Biochemist: The target is phosphoribosyl-ATP pyrophosphatase from a Planctomycetales bacterium, possibly just one domain of it: MNESLQVLRRLANVIDQRYRQRPPDSYTTLLFNSGPENIVAKFSEEAAELVEAAREEKGPQGAGRAERVRDEAADVLFHLLVLLRDAQVPLDDVCQELVRREGQSGLTPPPPSDPS

The starting design is a minibinder of 72 residues: MSEEKRERELRVILSIYEARRAGKTAEEVIRELLRQQYAGEKLRRWLRRHLGELTPEQREAAEEVLSRYEPY

Predicted starting complex, target first:
């Protein structure tokens, strides 16, 4: 298995531990203690930063765009996982939905559940 | 805008140095950064990208404190 993809599962586990234990001096604890509205606001902020990075022009002012997109994407992934945990949605449930969509050959609507 | 964010983050990094010079512990500085909702990873990333904007003393103080600031 690709070890870099496994890091998302490990991160989700760490976030779960933060949710349960709320250790002091943890940014993740602060997010959970602040409540769902702040968690959503932080996710929106990180998503906007990713969009801004993706929109940067190539050239001298845009040097390092790929690196910035990578970094902002990692921030978005982290905050998404926090949002999912607060909403009590396991990461695996999200992954299983994506697996379900693979079985439908991309954008094709799902087949009927019975013969029509 | 992004320039305002850059300047704000620079001030936060410089404040780490000032607090350490004033005798505050790294833990006290981290608690203040938490109170202001600054994620440690964003500050570390800023530091990596802008090392040339800091004196050696400012950089060293920021690195020492941020190495103790958990990203999660």
């Amino acid at each position: 298995m690709n070890e870099s993809l496994q890091v998302l599962r490990r991160l989700a586990n760490v976030i779960d531990q933060r949710y349960r234990q709320r250790p002091p001096d943890s940014y993740t604890t602060l997010l959970f203690n602040s409540g769902p509205e702040n968690i959503v606001a932080k996710f929106s902020e990180e998503a906007a930063e990713l969009v801004e990075a993706a929109r940067e022009e190539k050239g001298p002012q845009g040097a390092g765009r790929a690196e910035r997109v990578r970094d902002e994407a990692a921030d978005v992934l982290f905050h998404l996982l926090v949002l999912l945990r607060d909403a009590q949605v396991p990461l695996d449930d999200v992954c299983q939905e994506l697996v379900r969509r693979e079985g439908q050959s991309g954008l094709t609507p799902p087949p009927p559940s019975d013969p029509s | 805008m992004s320039e305002e964010k850059r300047e704000r983050e620079l001030r936060v990094i410089l404040s780490i140095y000032e607090a350490r010079r004033a005798g505050k512990t790294a833990e006290e500085v981290i608690r203040e950064l938490l109170r202001q909702q600054y994620a440690g990873e964003k500050l570390r990333r800023w530091l990596r990208r802008h090392l040339g904007e800091l004196t050696p003393e400012q950089r060293e103080a920021a690195e020492e404190v941020l190495s103790r600031y958990e990203p999660y």

How does it sit on the target?

Structural biologist: All structures and binding effects here are computed, and none is measured. The binder's third helix faces an acidic patch, where K42 forms salt bridges with target E46, E49, E72 and D75, R45 with E72 and D75, and R49 with D71. Binder K5, in the first helix, also pairs with E49. Binder L34, Q37 and A39 lie against the target's stretch from D25 to L30, and the terminal Y72 rests on target L11 and F78.

Biochemist: The first step is R to M at position 31. What happens?

Structural biologist: Predicted affinity decreases sharply. Binder R31, in the second helix, only grazes target D25, yet the methionine variant has no reliable docked position. Losing a positive charge near an aspartate may matter, but so light a contact hardly explains the size of the drop.

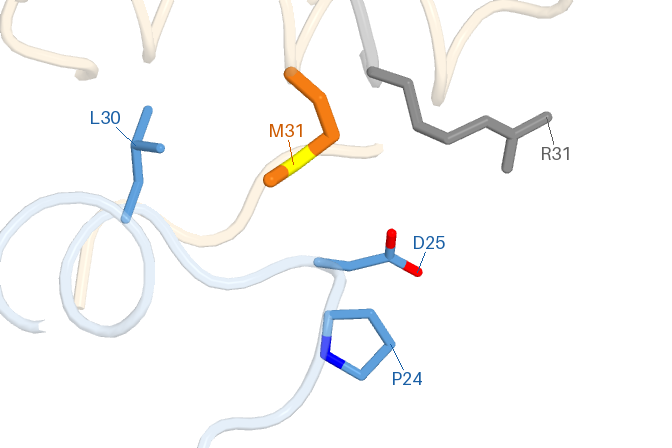
R to M at position 31 near target P24, D25 and L30, with the old side chain gray, the new one orange and target residues blue. In every panel, a dashed line is a polar contact in that particular model; the text follows the consensus of the predictions, so the two can differ.

Biochemist: What about Q to D at position 37, P to F at 71 and Y to Q at 72?

Structural biologist: That variant ranks far lower, and its placement is uncertain. In the parent sequence, loop residue Q37 hydrogen-bonds with target N38 and K42, P71 has no lasting contact, and Y72 covers target L11 and F78. Glutamine gives up that aromatic surface, though the substitutions cannot be judged separately.

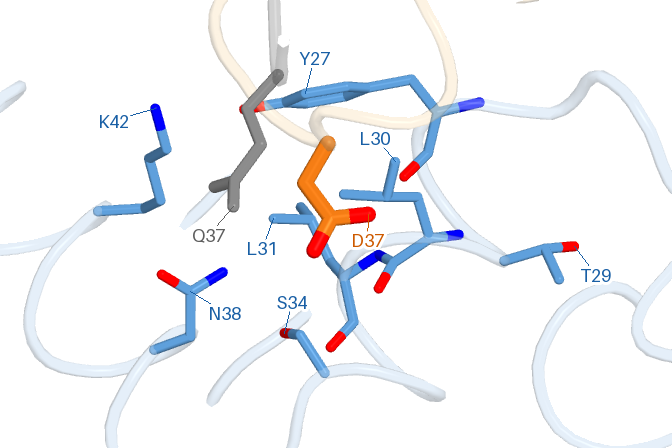
Q to D at position 37, laid onto the parent's pose, with target Y27, L30, N38 and K42.

Biochemist: Next come K to H at position 42, R to K at 45 and R to D at 49.

Structural biologist: These are predicted to impair binding, and no convincing complex emerges. All normally form salt bridges from the third helix. Histidine is shorter and mostly neutral, lysine offers fewer hydrogen bonds than arginine, and aspartate could repel target D71, so the charge match probably suffers.

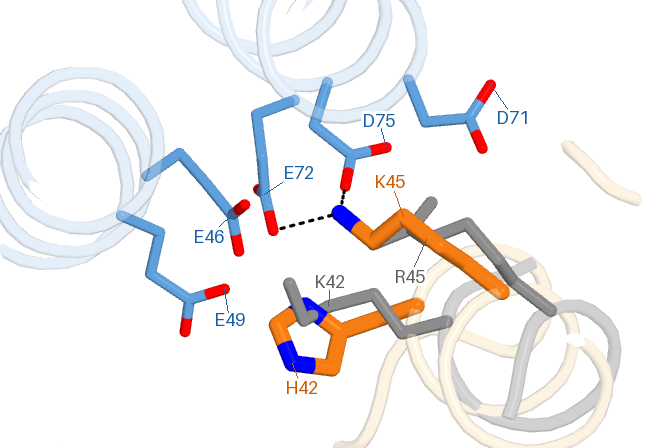
K to H at position 42 and R to K at 45, with target E46, E49, D71, E72 and D75.

Biochemist: And R to W at position 45 alone?

Structural biologist: Predicted affinity decreases steeply. The arginine lies against target D71 and pairs with E72 and D75. With tryptophan the binding mode is unresolved, but a bulky neutral ring seems a poor partner for clustered carboxylates.

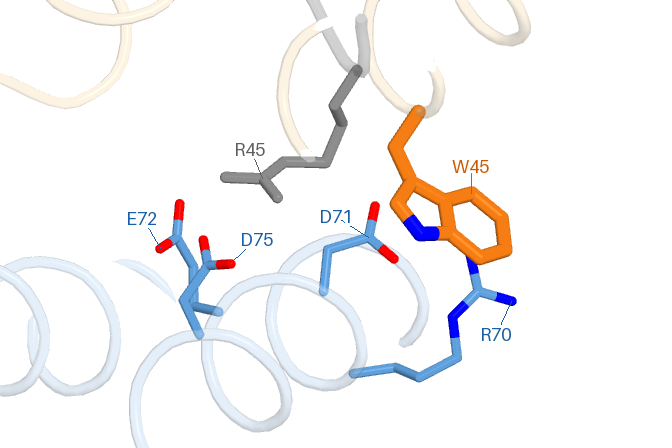
R to W at position 45, with target R70, D71, E72 and D75.

Biochemist: How does Y to R at position 38 fare?

Structural biologist: It ranks much lower, with no dependable pose. This loop tyrosine merely brushes target Y27, so the contacts do not explain the result. It might support the binder's own loop shape.

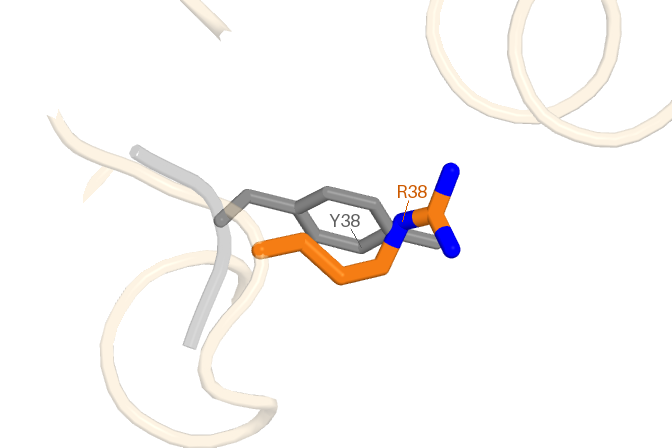
Y to R at position 38, with no target residue close enough to be drawn.

Biochemist: Take L to Y at position 34, R to E at 45 and Y to R at 72.

Structural biologist: The combination is predicted to impair binding severely, and it cannot be placed with confidence. Binder L34, in the second helix, normally nestles against target D25, Y27 and L30. Tyrosine adds bulk there, E45 brings acid to an acidic patch, and R72 brings charge to a hydrophobic one. Any could contribute.

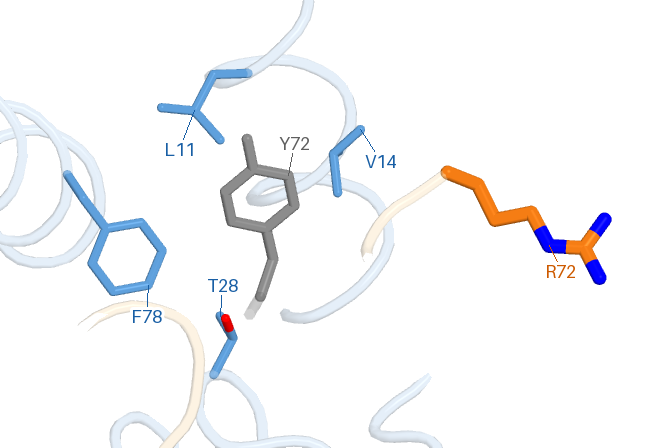
Y to R at position 72, laid onto the parent's pose, with target L11, V14, T28 and F78.

Biochemist: What does P to Y at position 71 do on its own?

Structural biologist: Predicted affinity decreases greatly, and the docking becomes unreliable. The proline makes no persistent target contact, so no lost interaction accounts for this. Its rigid ring may help position the neighboring Y72.

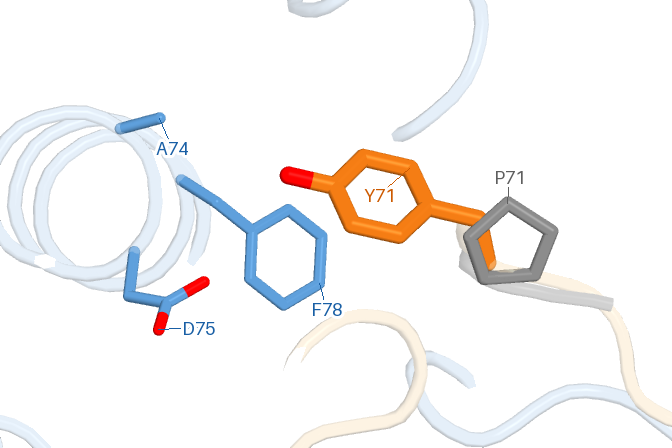
P to Y at position 71, with target A74, D75 and F78.

Biochemist: Now L to F at position 34, R to E at 45 and R to V at 49.

Structural biologist: This step ranks lower. F34 keeps contact with target Y27 and L30 but loses D25. E45 faces the like charges of D71, E72 and D75, and V49 gives up the D71 salt bridge, only skimming R68. Binder R48 takes over that bridge, though close to the positive target R70. Poorer charge pairing is a plausible cause.

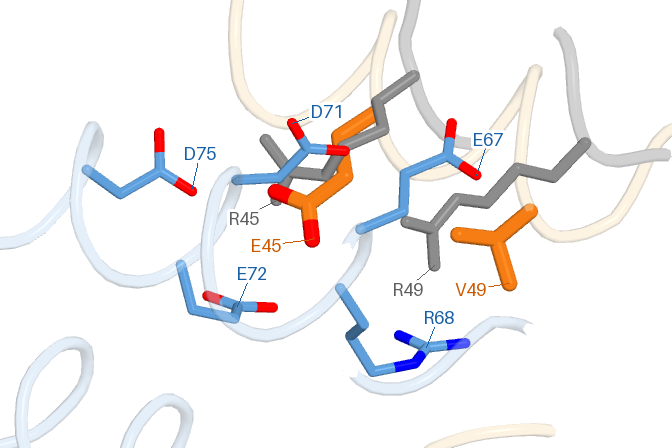
R to E at position 45 and R to V at 49, with target E67, R68, D71, E72 and D75.

Biochemist: And L to H at position 34, Q to D at 37 and A to L at 39?

Structural biologist: Predicted affinity decreases, without a trustworthy pose. The original residues all touch target Y27 or L30, with little A39 against Y27. Leucine might crowd that spot, but the added polarity and charge beside it are candidates too.

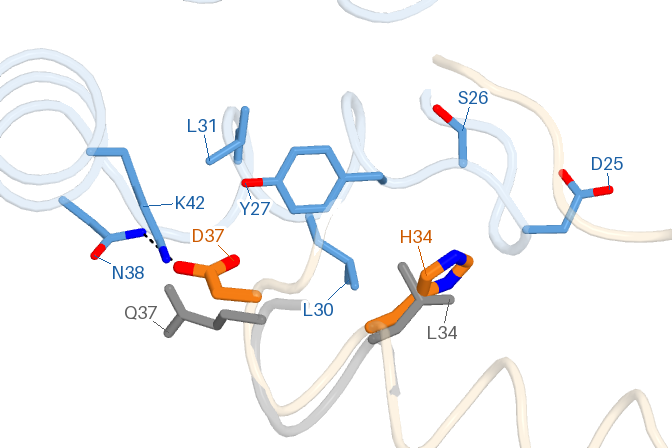
L to H at position 34 and Q to D at 37, with target D25, Y27, L30, N38 and K42.

Biochemist: Suppose we have R to Q at position 31, Q to K at 37 and Y to F at 72.

Structural biologist: The variant ranks lower, and where it sits is unclear. It removes a positive charge near target D25, adds one near target K42, and keeps the terminal ring without its hydroxyl. The effect of that hydroxyl cannot be separated from the charge changes.

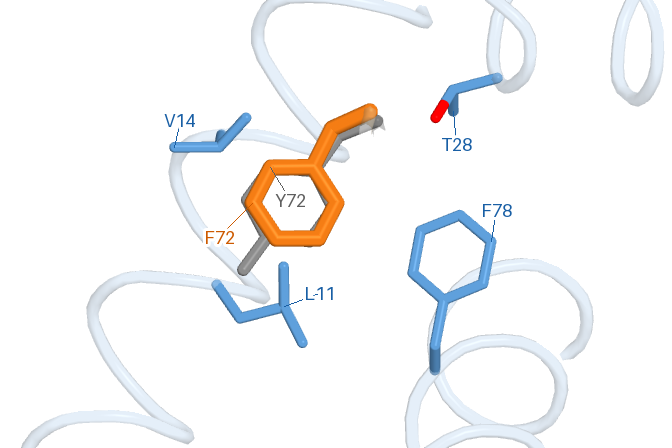
Y to F at position 72, with target L11, V14, T28 and F78.

Biochemist: What of R to A at position 31, R to H at 45 and R to N at 49?

Structural biologist: They are predicted to impair binding, with no well-defined complex. Arginines near target D25, D71, E72 and D75 give way to shorter, largely neutral residues, which presumably weakens the attraction.

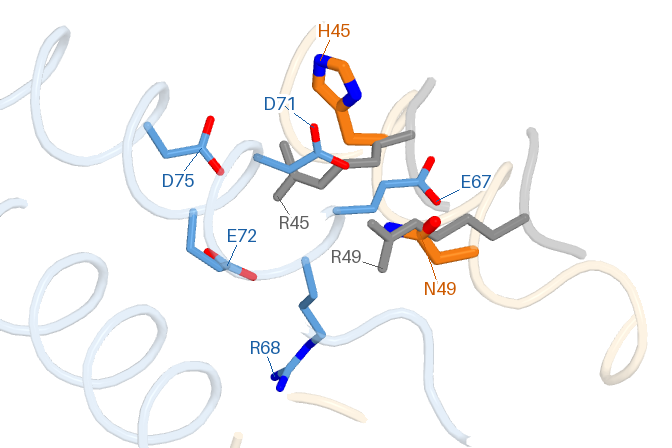
R to H at position 45 and R to N at 49, with target E67, R68, D71, E72 and D75.

Biochemist: Then K to P at position 5, L to F at 34 and R to L at 49?

Structural biologist: Predicted affinity decreases heavily, and no pose is credible. P5 and L49 cannot form the parent's salt bridges to target E49 and D71, while F34 puts a larger group by Y27 and L30. Proline could also disturb the first helix.

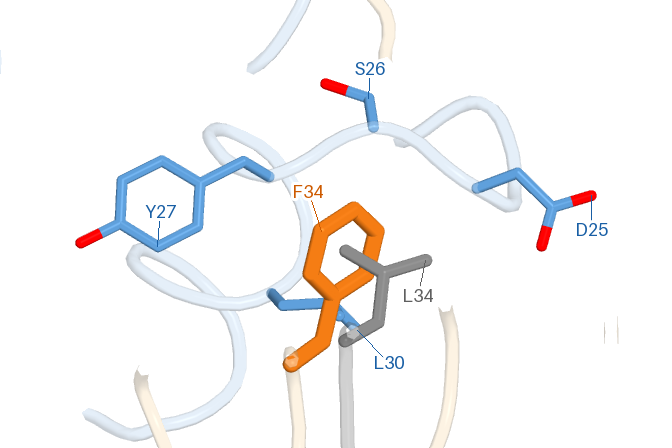
L to F at position 34, with target D25, S26, Y27 and L30.

Biochemist: How about just Q to E at position 37?

Structural biologist: It ranks far lower, with its position on the target unsettled. Glutamate has glutamine's shape but is charged and cannot donate a side-chain hydrogen bond, which could alter the pairing with target N38. The nearby target K42 might be expected to welcome an acid, so the contacts leave this partly unexplained.

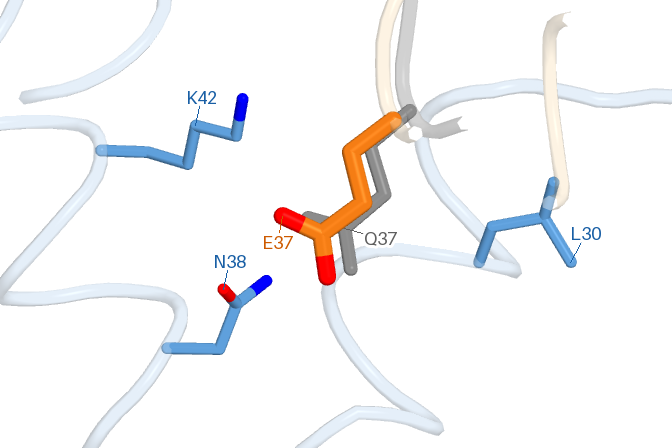
Q to E at position 37, with target L30, N38 and K42.

Biochemist: And Q to G at position 37?

Structural biologist: Predicted affinity increases, and this becomes the parent sequence. Glycine gives up the hydrogen bonds and the packing on target L30, only lightly touching target Y27 and K42. Binder Y72 also loses contact with L11. The contacts do not explain the gain, though glycine may let the loop turn with less strain. Glutamine's hydrogen bonds appear dispensable, so the trouble with glutamate may be its charge.

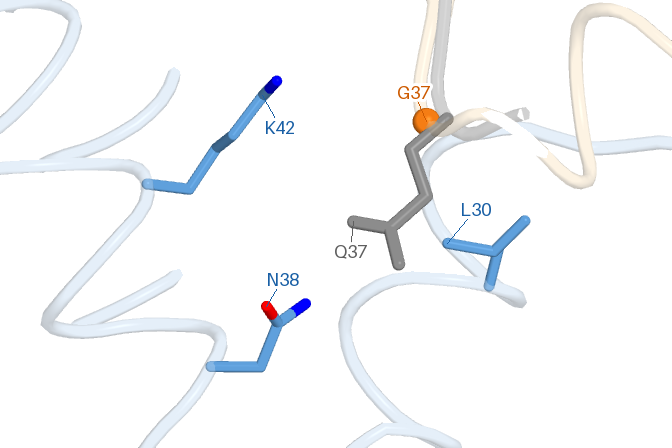
Q to G at position 37, with target L30, N38 and K42.

Biochemist: With G37 carried forward, what does L to K at position 34 do?

Structural biologist: It is predicted to impair binding. Lysine still lies on target Y27 and L30 and hydrogen-bonds to the D25 backbone. The binder's G37 backbone gains a hydrogen bond to Y27, and Y72 regains L11. However, binder R31 loses the salt bridge it makes with D25 in this parent, perhaps because the neighboring positive charges compete.

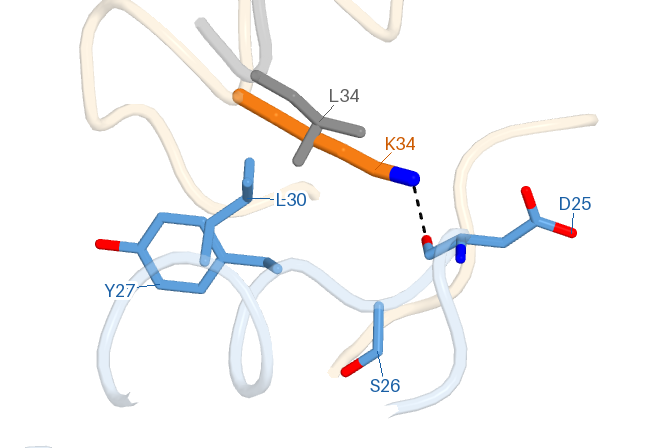
L to K at position 34, with target D25, S26, Y27 and L30.

Biochemist: Next are E to R at position 9, E to F at 41 and E to P at 70.

Structural biologist: Predicted affinity increases greatly, and all are carried into the new parent sequence. Neither E9 nor E41 has a stable target contact, whereas R9 reaches from the first helix to pair with target E49, and F41 in the third helix rests against D75 and F78. In the tail, P70 gives up a salt bridge to target R18 and just grazes D25.

Elsewhere, binder R49 pairs with D71 and Y72 returns to L11, while the bridge from R31 to D25 and the Y72 backbone bond to R18 are lost. Shedding negative charge near an acidic surface and adding aromatic packing probably help, but no single substitution can be credited.

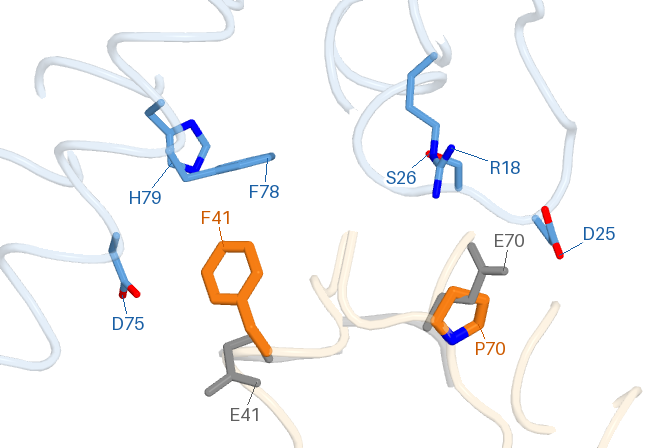
E to F at position 41 and E to P at 70, with target R18, D25, D75, F78 and H79.

Biochemist: What follows from L to V at position 34, A to G at 39 and Y to L at 72?

Structural biologist: The variant ranks far lower. V34 keeps only target L30, and G39 scarcely reaches Y27. L72 packs against L11, V14 and F78 but loses the backbone hydrogen bonds with Y27 and T28. Binder F41 loses its packing and binder K42 its bridge to D75. New contacts from R31 to target D25 and R49 to target R68 seem not to offset this general loosening.

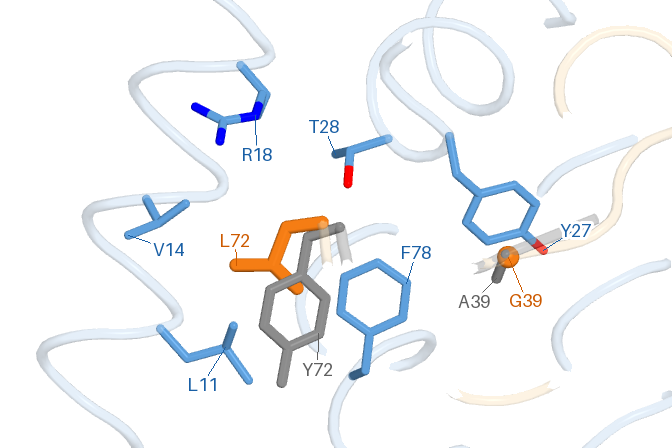
Y to L at position 72 and A to G at 39, with target L11, V14, Y27, T28 and F78.

Biochemist: And L to N at position 34?

Structural biologist: Predicted affinity is essentially unchanged, so the parent keeps leucine. Asparagine leaves target Y27 and L30 but stays against D25 and hydrogen-bonds to the S26 backbone. Binder I30 now touches D25, and F41 touches Y27, which may compensate.

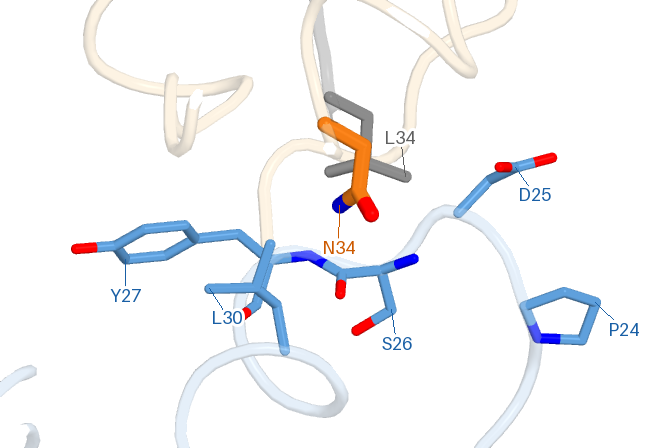
L to N at position 34, with target P24, D25, S26, Y27 and L30.

Biochemist: Consider L to F at position 34, A to F at 39 and Y to R at 72.

Structural biologist: They are predicted to impair binding severely, leaving no reliable arrangement. The new rings may crowd target Y27, where L34 and A39 fit, while arginine replaces the ring lying on L11 and F78. Their shares are unknown.

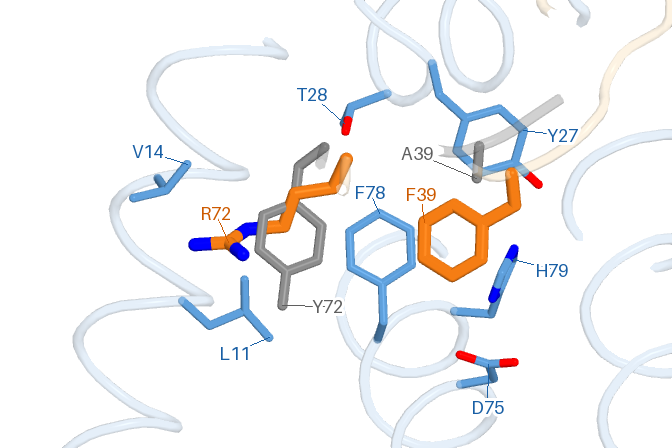
Y to R at position 72 and A to F at 39, with target L11, V14, Y27, T28 and F78.

Biochemist: Which design comes out best overall?

Structural biologist: The one carrying R9, G37, F41 and P70 ranks far higher than the start, with a confidently predicted interface: MSEEKRERRLRVILSIYEARRAGKTAEEVIRELLRQGYAGFKLRRWLRRHLGELTPEQREAAEEVLSRYPPY

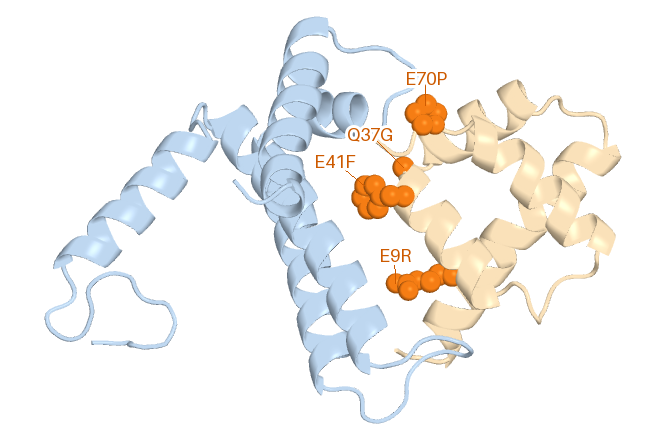
The whole final complex, with the target pale blue, the binder pale orange and side chains that differ from the start as orange spheres.

Biochemist: So what does this target want from a binder?

Structural biologist: The predictions favor long, positive side chains facing its acidic patch. In the final model, binder K5 pairs with target E52, R9 with E49, K42 with E46, E49 and D75, R45 with E72 and D75, and both R48 and R49 with D71. Beside these, they favor aromatic F41 and Y72 against target F78, with the Y72 backbone bonded to target residues S26 to T28, although neither position is varied alone.

Near target Y27, the favored binder has small residues, G37 and A39, and either leucine or asparagine at 34. The predictions argue against lysine at 34, glutamate at 37, tryptophan at 45, and combinations that strip positive charge from the third helix. They also favor keeping binder R31, Y38 and P71, where the single substitutions tried rank far lower despite little direct contact.